# Fitting an antibody to the helical face of anti-sigma F factor

The surface this antibody covers on Carboxydothermus anti-sigma F factor is mostly helical. One helix mixes acidic and hydrophobic side chains, another presents a phenylalanine among leucines, and a further helix and a long loop border the site.

Target: MKHNYFNLTIPALKENIGLVRIVVAAFAAQKDLTLPDLDDIKVAVSEAVTNSIVHGYGNNPGEIKVNGYFTEEGMYIEVIDFGKGIEREKIREKMVLDPEDEHPGLGFLFMQSLMDRVEIVPMERGTKVILFKRILKDNRTV

The binder is an antibody Fv, with heavy chain (HC) and light chain (LC) variable domains.

Starting design: VH: EVQLVESGGGLVQPGGSLRLSCAASGFKVSSYYMSWVRQAPGKGPEWVANISQDGDWIHYVDSVKGRFTISRDNAKNSLYLQMNSLRAEDTAVYYCARSLRIYAPFDYWGQGTLVTVSS VL: DIQMTQSPSSLSASVGDRVTVTCRASEFVSILLNWYQQKPGKAPKVLIYAAKYLVSGVPSRFSGSGSGTDFTLTISSLQPEDFATYYCQQGRGGLLTFGQGTKLEIK

Predicted starting complex, target first:
């Protein structure tokens, strides 16, 4: 059964993080999610897009694709870049709090803490990050 | 050297208004979420409001919604809090604080500016 | 709002003691819990982020643990400079709350 979806392609610009947040929030709001759940999704998506801009492209020009779709179990958001690949996240013992020194693994730690599943898929060029949030089915209809 | 310097505090009557400013140096505020955090005498901190790097994502604690407005001017490297309809319970030291992301800790705070709301 | 309750509210200890402070969230906050130290007349200073990760420059005698709703800050061997008030803070969903604090005093 086919569910609703969207496909978004944007330049890898920091001002587009807010645009992605708005699109994803509006898409997710079609389902019965709590405000904290919506905020979790916005945080996770913002971090994934930030990683593509900063670590994928190194703040150089590029494109980011953001795809959203529902399944019977929940919502998927995919964030795709065509920059340099990202190695698997390793948790660092000390925090890097400077945007110029930001370690990409910290963002993945927070995405994993907020979403029900996070998958990092290396591609021939670039990276796909798959975010999944479970949405409890409303069985009130017959 | 990272510095945050708050100003604009003072004594005001209930129902009055104040505008707080926070001047940042040693970093670009455009790279950070910025927050106002207040601390009443003898109490723990209370987060008041935050604003995203480009100003498109703003949150307030419920007790100040409709009365306070957070804003930023990235060109002036500054953060503001417009406080209207002040109440006695708004009496506190107001800190400007930064965080790298909405979920990140406040890694630098200013020294604070005192706001007293009293008849 | 997510309420953060710290325990104990105050604690007396001697230099060299192991001390433990707890923080309980009224709702699930995952690992989005930070710990701060505050000395009189100063702004708070972050010690630990994401429940357990030590901020650069913070001594290794500080450690944190927990996930979900129950969190612990431990100081393994108390030093004179550690007498302060400690606050936990949750950051889930962009609505931030602090605990009421634990005052650590010299015995």

All structures, gains, losses and ties described here are computed estimates, not measurements. Numbering runs sequentially along each chain, with no antibody scheme applied. Binder residues are marked HC or LC, and unmarked ones belong to the target. Each round is compared with the parent, the best design so far.

## CDR-L1 and the base of CDR-H3

Round 1. Should LC L32I be avoided?

Prediction: not necessarily; it is neutral, and the parent stays. LC Leu32 rests against Phe110 and Leu114 on the hydrophobic helix. Isoleucine, which branches closer to the backbone, reaches only Leu114. LC Ser30 also loses its packing against Ser113, while HC Tyr103 gains a hydrogen bond to Asp40, so the changes may offset each other.

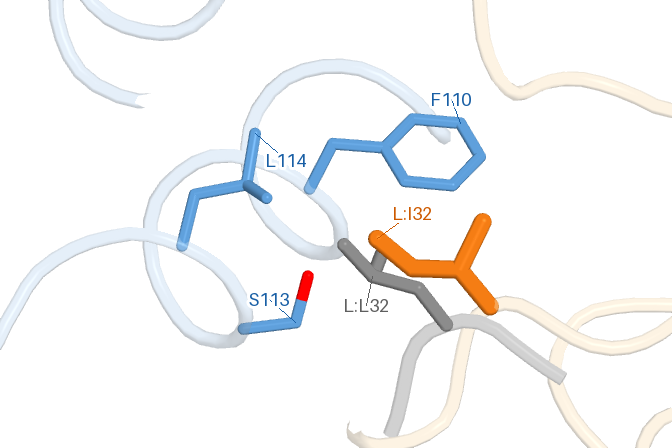
LC L32I, with the old side chain in gray, the new one in orange, and target Phe110, Ser113 and Leu114 in blue. The close-ups each come from a single predicted structure, whose polar contacts are dashed; some don't hold up in repeat predictions, and the text doesn't count them.

Round 2. Would HC R98W disrupt binding to the target?

Prediction: no, binding looks undisturbed. HC Arg98, at the base of CDR-H3, only grazes Leu97, and tryptophan finds no lasting partner. The pose shifts, adding CDR-H3 contacts with Asp101 and His103 while HC Leu100 leaves Pro99 and Glu102. This looks like an even trade along the target's loop, and the parent stays.

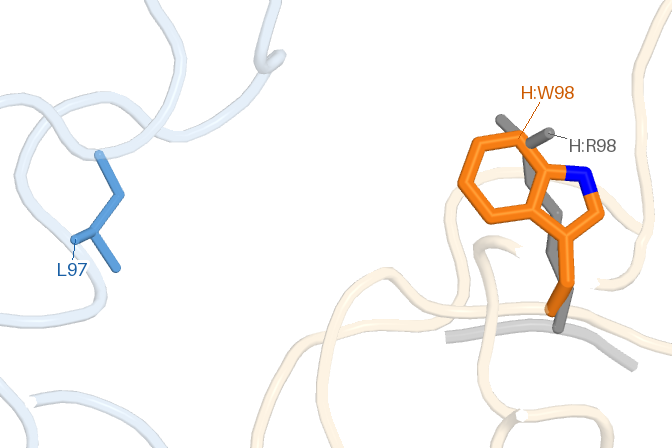
HC R98W beside target Leu97.

Round 3. Does LC S30N+L32F cost us anything in binding?

Prediction: no, it gains binding, and the pair joins the parent. LC Asn30 keeps serine's hydrogen bond to the Ser113 backbone, though not its packing. LC Phe32 spreads across Phe110, Ser113 and Leu114, as suits a broad ring on a largely hydrophobic patch. The pose also shifts, and HC Tyr103 gains a hydrogen bond to Asp40. This round alone cannot divide the credit between the mutations.

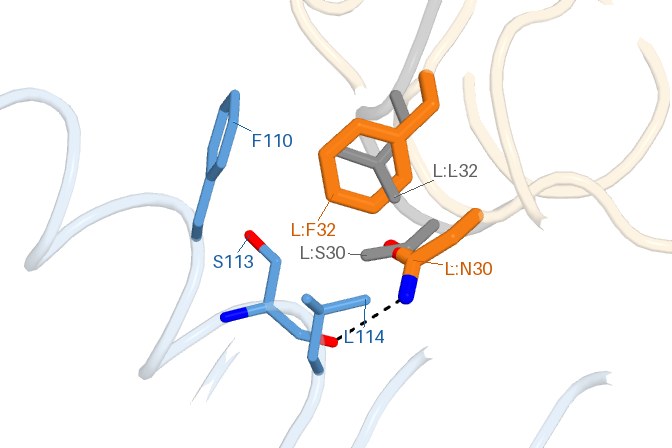
LC S30N+L32F with target Phe110, Ser113 and Leu114.

Round 4. Should the reversal LC F32L be avoided?

Prediction: yes, binding drops. Leucine still meets Phe110 and Leu114 but misses Ser113, and a new contact between HC Ala104 and Phe110 does not compensate. Because LC Asn30 is unchanged, this isolates a benefit from LC Phe32, which probably fills the space better and is retained.

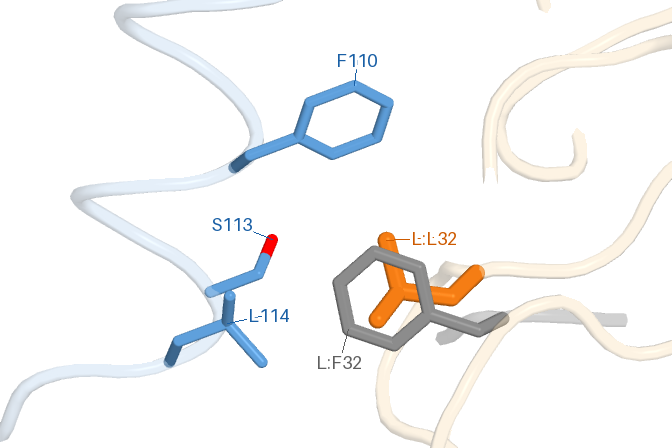
LC F32L with target Phe110, Ser113 and Leu114.

## Around Phe110 and the acidic helix

Round 5. Would LC A50I disrupt binding?

Prediction: no, binding is about the same. In CDR-L2, LC Ala50 just brushes Leu109, whereas isoleucine lies against both Leu109 and Phe110. Meanwhile HC Leu100 loses Leu106, which may cancel the gain. The parent keeps alanine.

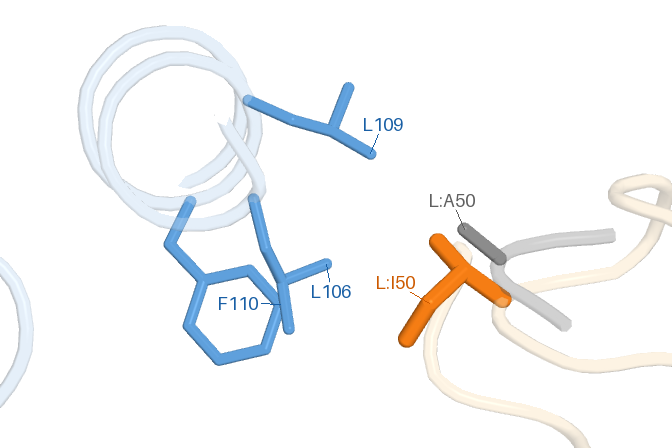
LC A50I near target Leu106, Leu109 and Phe110.

Round 6. Does HC Y103F cost us any binding?

Prediction: yes, some binding is lost, so tyrosine stays. Either ring in this CDR-H3 position sits against Val43, Phe110 and Leu114, but phenylalanine gives up the hydrogen bond and packing with Asp40. The salt bridge from LC Arg92 to Asp37 also disappears. Tyrosine seems suited to this boundary, offering a ring to the hydrophobic side and a hydroxyl to the acidic one.

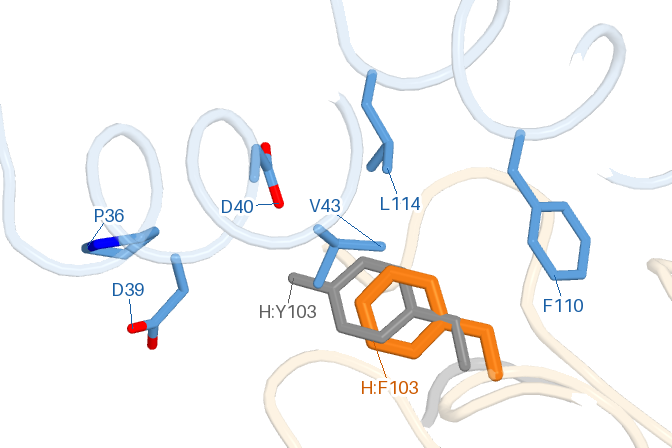
HC Y103F among target Asp40, Val43, Phe110 and Leu114.

Round 7. Should HC D56Q+R101Y be avoided?

Prediction: yes, binding drops sharply, and the pair is discarded. In the parent, HC Asp56 in CDR-H2 forms a salt bridge with Arg21, while HC Arg101 in CDR-H3 forms one with Glu47 and leans on Phe110. Removing both charges plausibly explains the drop, but the variant cannot be placed reliably on the target, and neither mutation can be blamed alone.

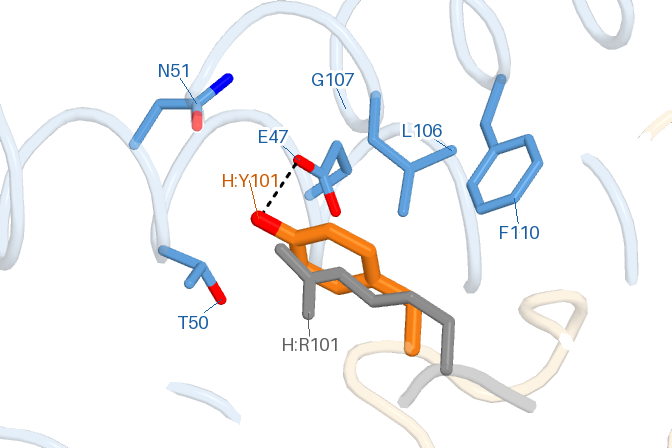
HC R101Y with target Glu47, Leu106 and Phe110.

Round 8. Would HC A104V + LC I31A disrupt binding?

Prediction: yes, severely, so the parent stays. HC Ala104 sits at the very edge of Phe110, and LC Ile31 covers Leu109 and Ser113. Valine might crowd the first site while alanine uncovers the second. With two mutations and no trustworthy bound structure, both ideas remain guesses.

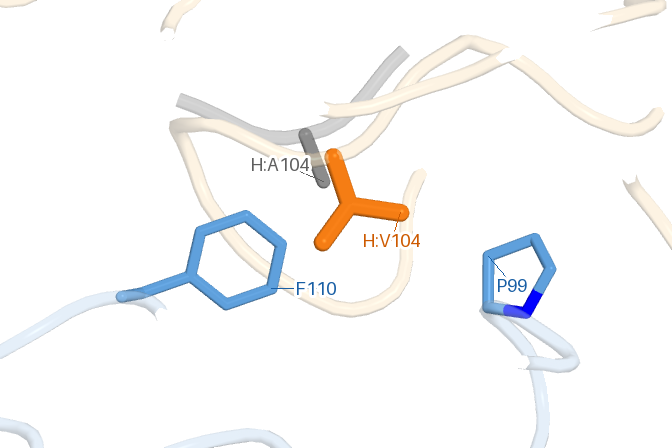
HC A104V near target Pro99 and Phe110.

## The heavy chain at the rim

Round 9. Does HC R98K cost us anything?

Prediction: no cost; binding holds. HC Arg98 has no persistent target contact in this parent, and lysine merely skims Pro99. HC Leu100 and LC Tyr49 gain contacts around Leu97, while LC Arg92 loses its bridge to Asp37. As with tryptophan here, contacts rearrange without a clear benefit, and arginine stays.

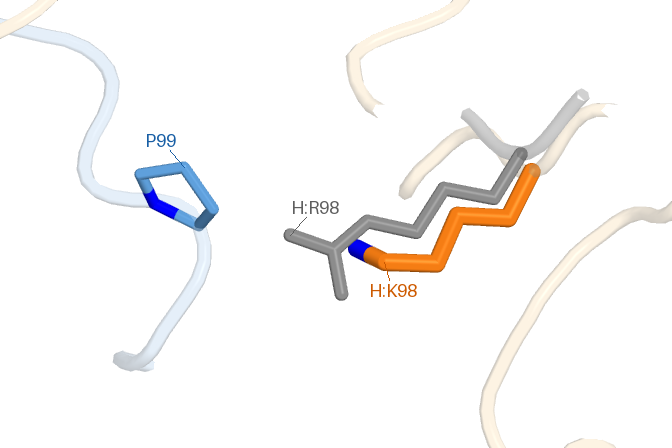
HC R98K beside target Pro99.

Round 10. Should HC D54E be avoided?

Prediction: no, it boosts binding and is carried forward. HC Asp54 in CDR-H2 hardly reaches Lys14 and Glu15. Glutamate, one methylene longer, settles against Lys14, although no salt bridge appears. It also brings its negative charge near that of Glu15, so the added packing apparently outweighs any repulsion.

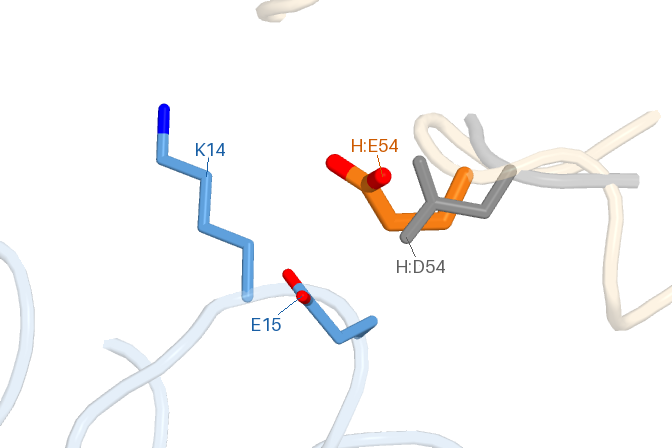
HC D54E with target Lys14 and Glu15.

## The flanking loops: CDR-L1, CDR-H2 and CDR-L3

Round 11. Would LC F32Y disrupt binding?

Prediction: yes, binding is badly disrupted, and phenylalanine stays. Tyrosine keeps the contact with Leu114 but loses Phe110. Isoleucine loses that same contact harmlessly in round 1, so contacts alone do not explain the size of the drop. Perhaps the extra hydroxyl is hard to fit or costly to bury here.

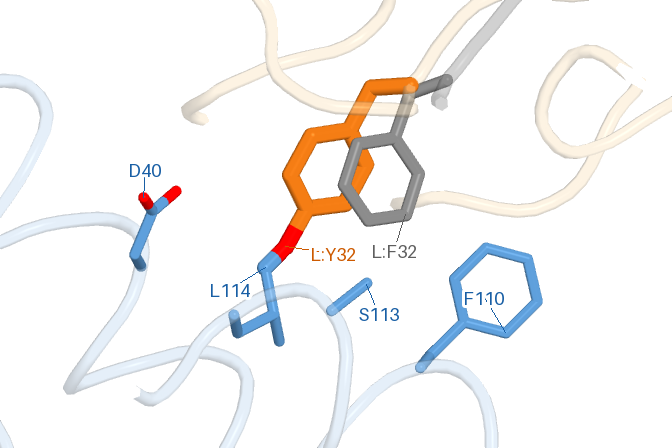
LC F32Y with target Asp40, Phe110, Ser113 and Leu114.

Round 12. Does HC D56Y cost us anything in binding?

Prediction: yes, a great deal, so aspartate stays. Tyrosine trades the Arg21 salt bridge for a faint touch on Glu15. Its neighbours move too: HC Glu54 leaves Lys14 and Glu15, and HC Trp57 loses Val43. A small acid opposite Arg21 may help hold this whole stretch of CDR-H2 in place.

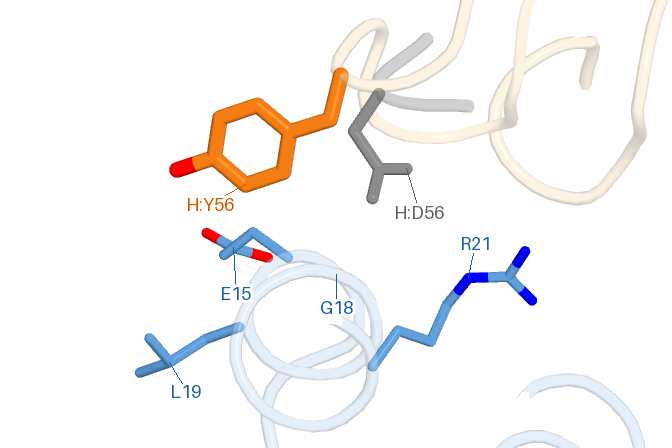
HC D56Y near target Glu15, Gly18 and Arg21.

Round 13. Should LC N30S+R92G be avoided?

Prediction: yes, binding falls steeply, and neither mutation is kept. In the parent, LC Asn30 hydrogen bonds to the Ser113 backbone and LC Arg92 in CDR-L3 pairs with Asp40. The variant's placement is too uncertain to read. Since serine makes the same hydrogen bond in the starting design, losing arginine is the likelier cause, though this round does not isolate it.

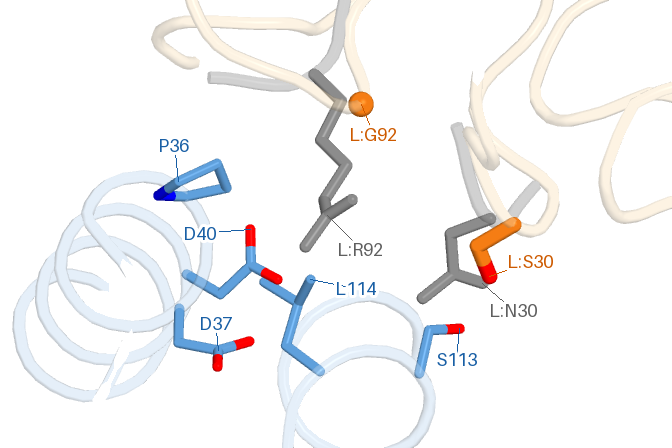
LC N30S+R92G laid onto the parent's pose, with target Asp37, Asp40, Ser113 and Leu114.

## CDR-H3 and CDR-L3

Round 14. Would HC L100P disrupt binding?

Prediction: no, it enhances binding and enters the parent. HC Leu100 touches Leu106, whereas proline nestles against Pro104 in the target's loop. Swapping one contact for another does not obviously explain a gain. Proline restricts the backbone, so it may steady CDR-H3 in a useful shape.

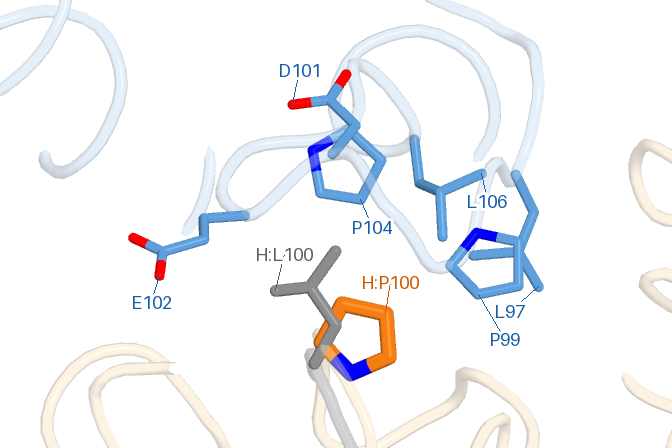
HC L100P near target Pro99, Glu102, Pro104 and Leu106.

Round 15. Does LC R92Y cost us any binding?

Prediction: yes, binding weakens, and arginine stays. Tyrosine lies against Asp40 and hydrogen bonds to it, but the salt bridge is gone, and HC Tyr103 loses its own hydrogen bond to Asp40. A neutral donor seems a poorer match for this acidic patch than a positive charge.

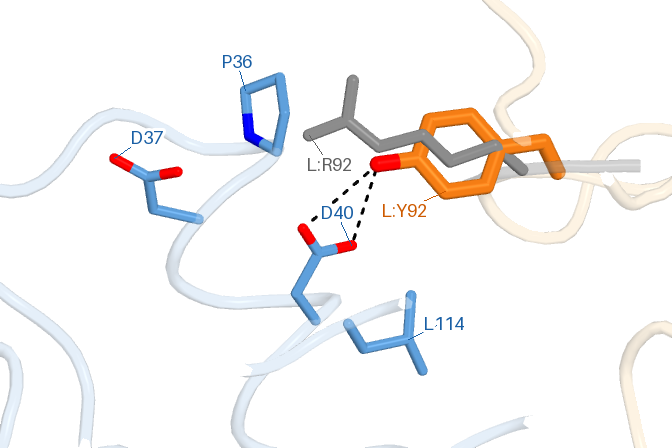
LC R92Y with target Pro36, Asp37, Asp40 and Leu114.

## The whole interface

The best design comes from round 14 and carries HC D54E+L100P and LC S30N+L32F. It is predicted to bind far better than the start, with moderate confidence in the modelled interface.

Final design: VH: EVQLVESGGGLVQPGGSLRLSCAASGFKVSSYYMSWVRQAPGKGPEWVANISQEGDWIHYVDSVKGRFTISRDNAKNSLYLQMNSLRAEDTAVYYCARSPRIYAPFDYWGQGTLVTVSS VL: DIQMTQSPSSLSASVGDRVTVTCRASEFVNIFLNWYQQKPGKAPKVLIYAAKYLVSGVPSRFSGSGSGTDFTLTISSLQPEDFATYYCQQGRGGLLTFGQGTKLEIK

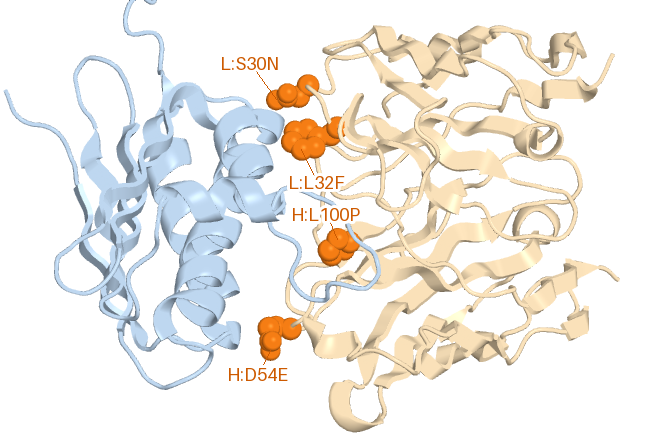
The final complex, with the target in pale blue, the binder in pale orange and the side chains that differ from the start as orange spheres.

The predictions favor aromatic rings over Phe110 and Leu114, each matched to its surroundings: phenylalanine at LC 32, and tyrosine at HC 103, where the hydroxyl reaches Asp40. Around them, they favor complementary charges, with HC Asp56 facing Arg21 and LC Arg92 facing Asp40. HC Arg101 against Glu47 and LC Ile31 against Leu109 also look worth keeping, though each is changed only as part of a pair. At the rim, the longer acid is preferred at HC 54 and proline at HC 100, while the substitutions tried at HC 98 and LC 50 make little difference.

They argue against replacing the salt-bridging residues with neutral ones, and against treating phenylalanine and tyrosine as interchangeable: the hydroxyl is predicted to help at HC 103 and to hurt badly at LC 32.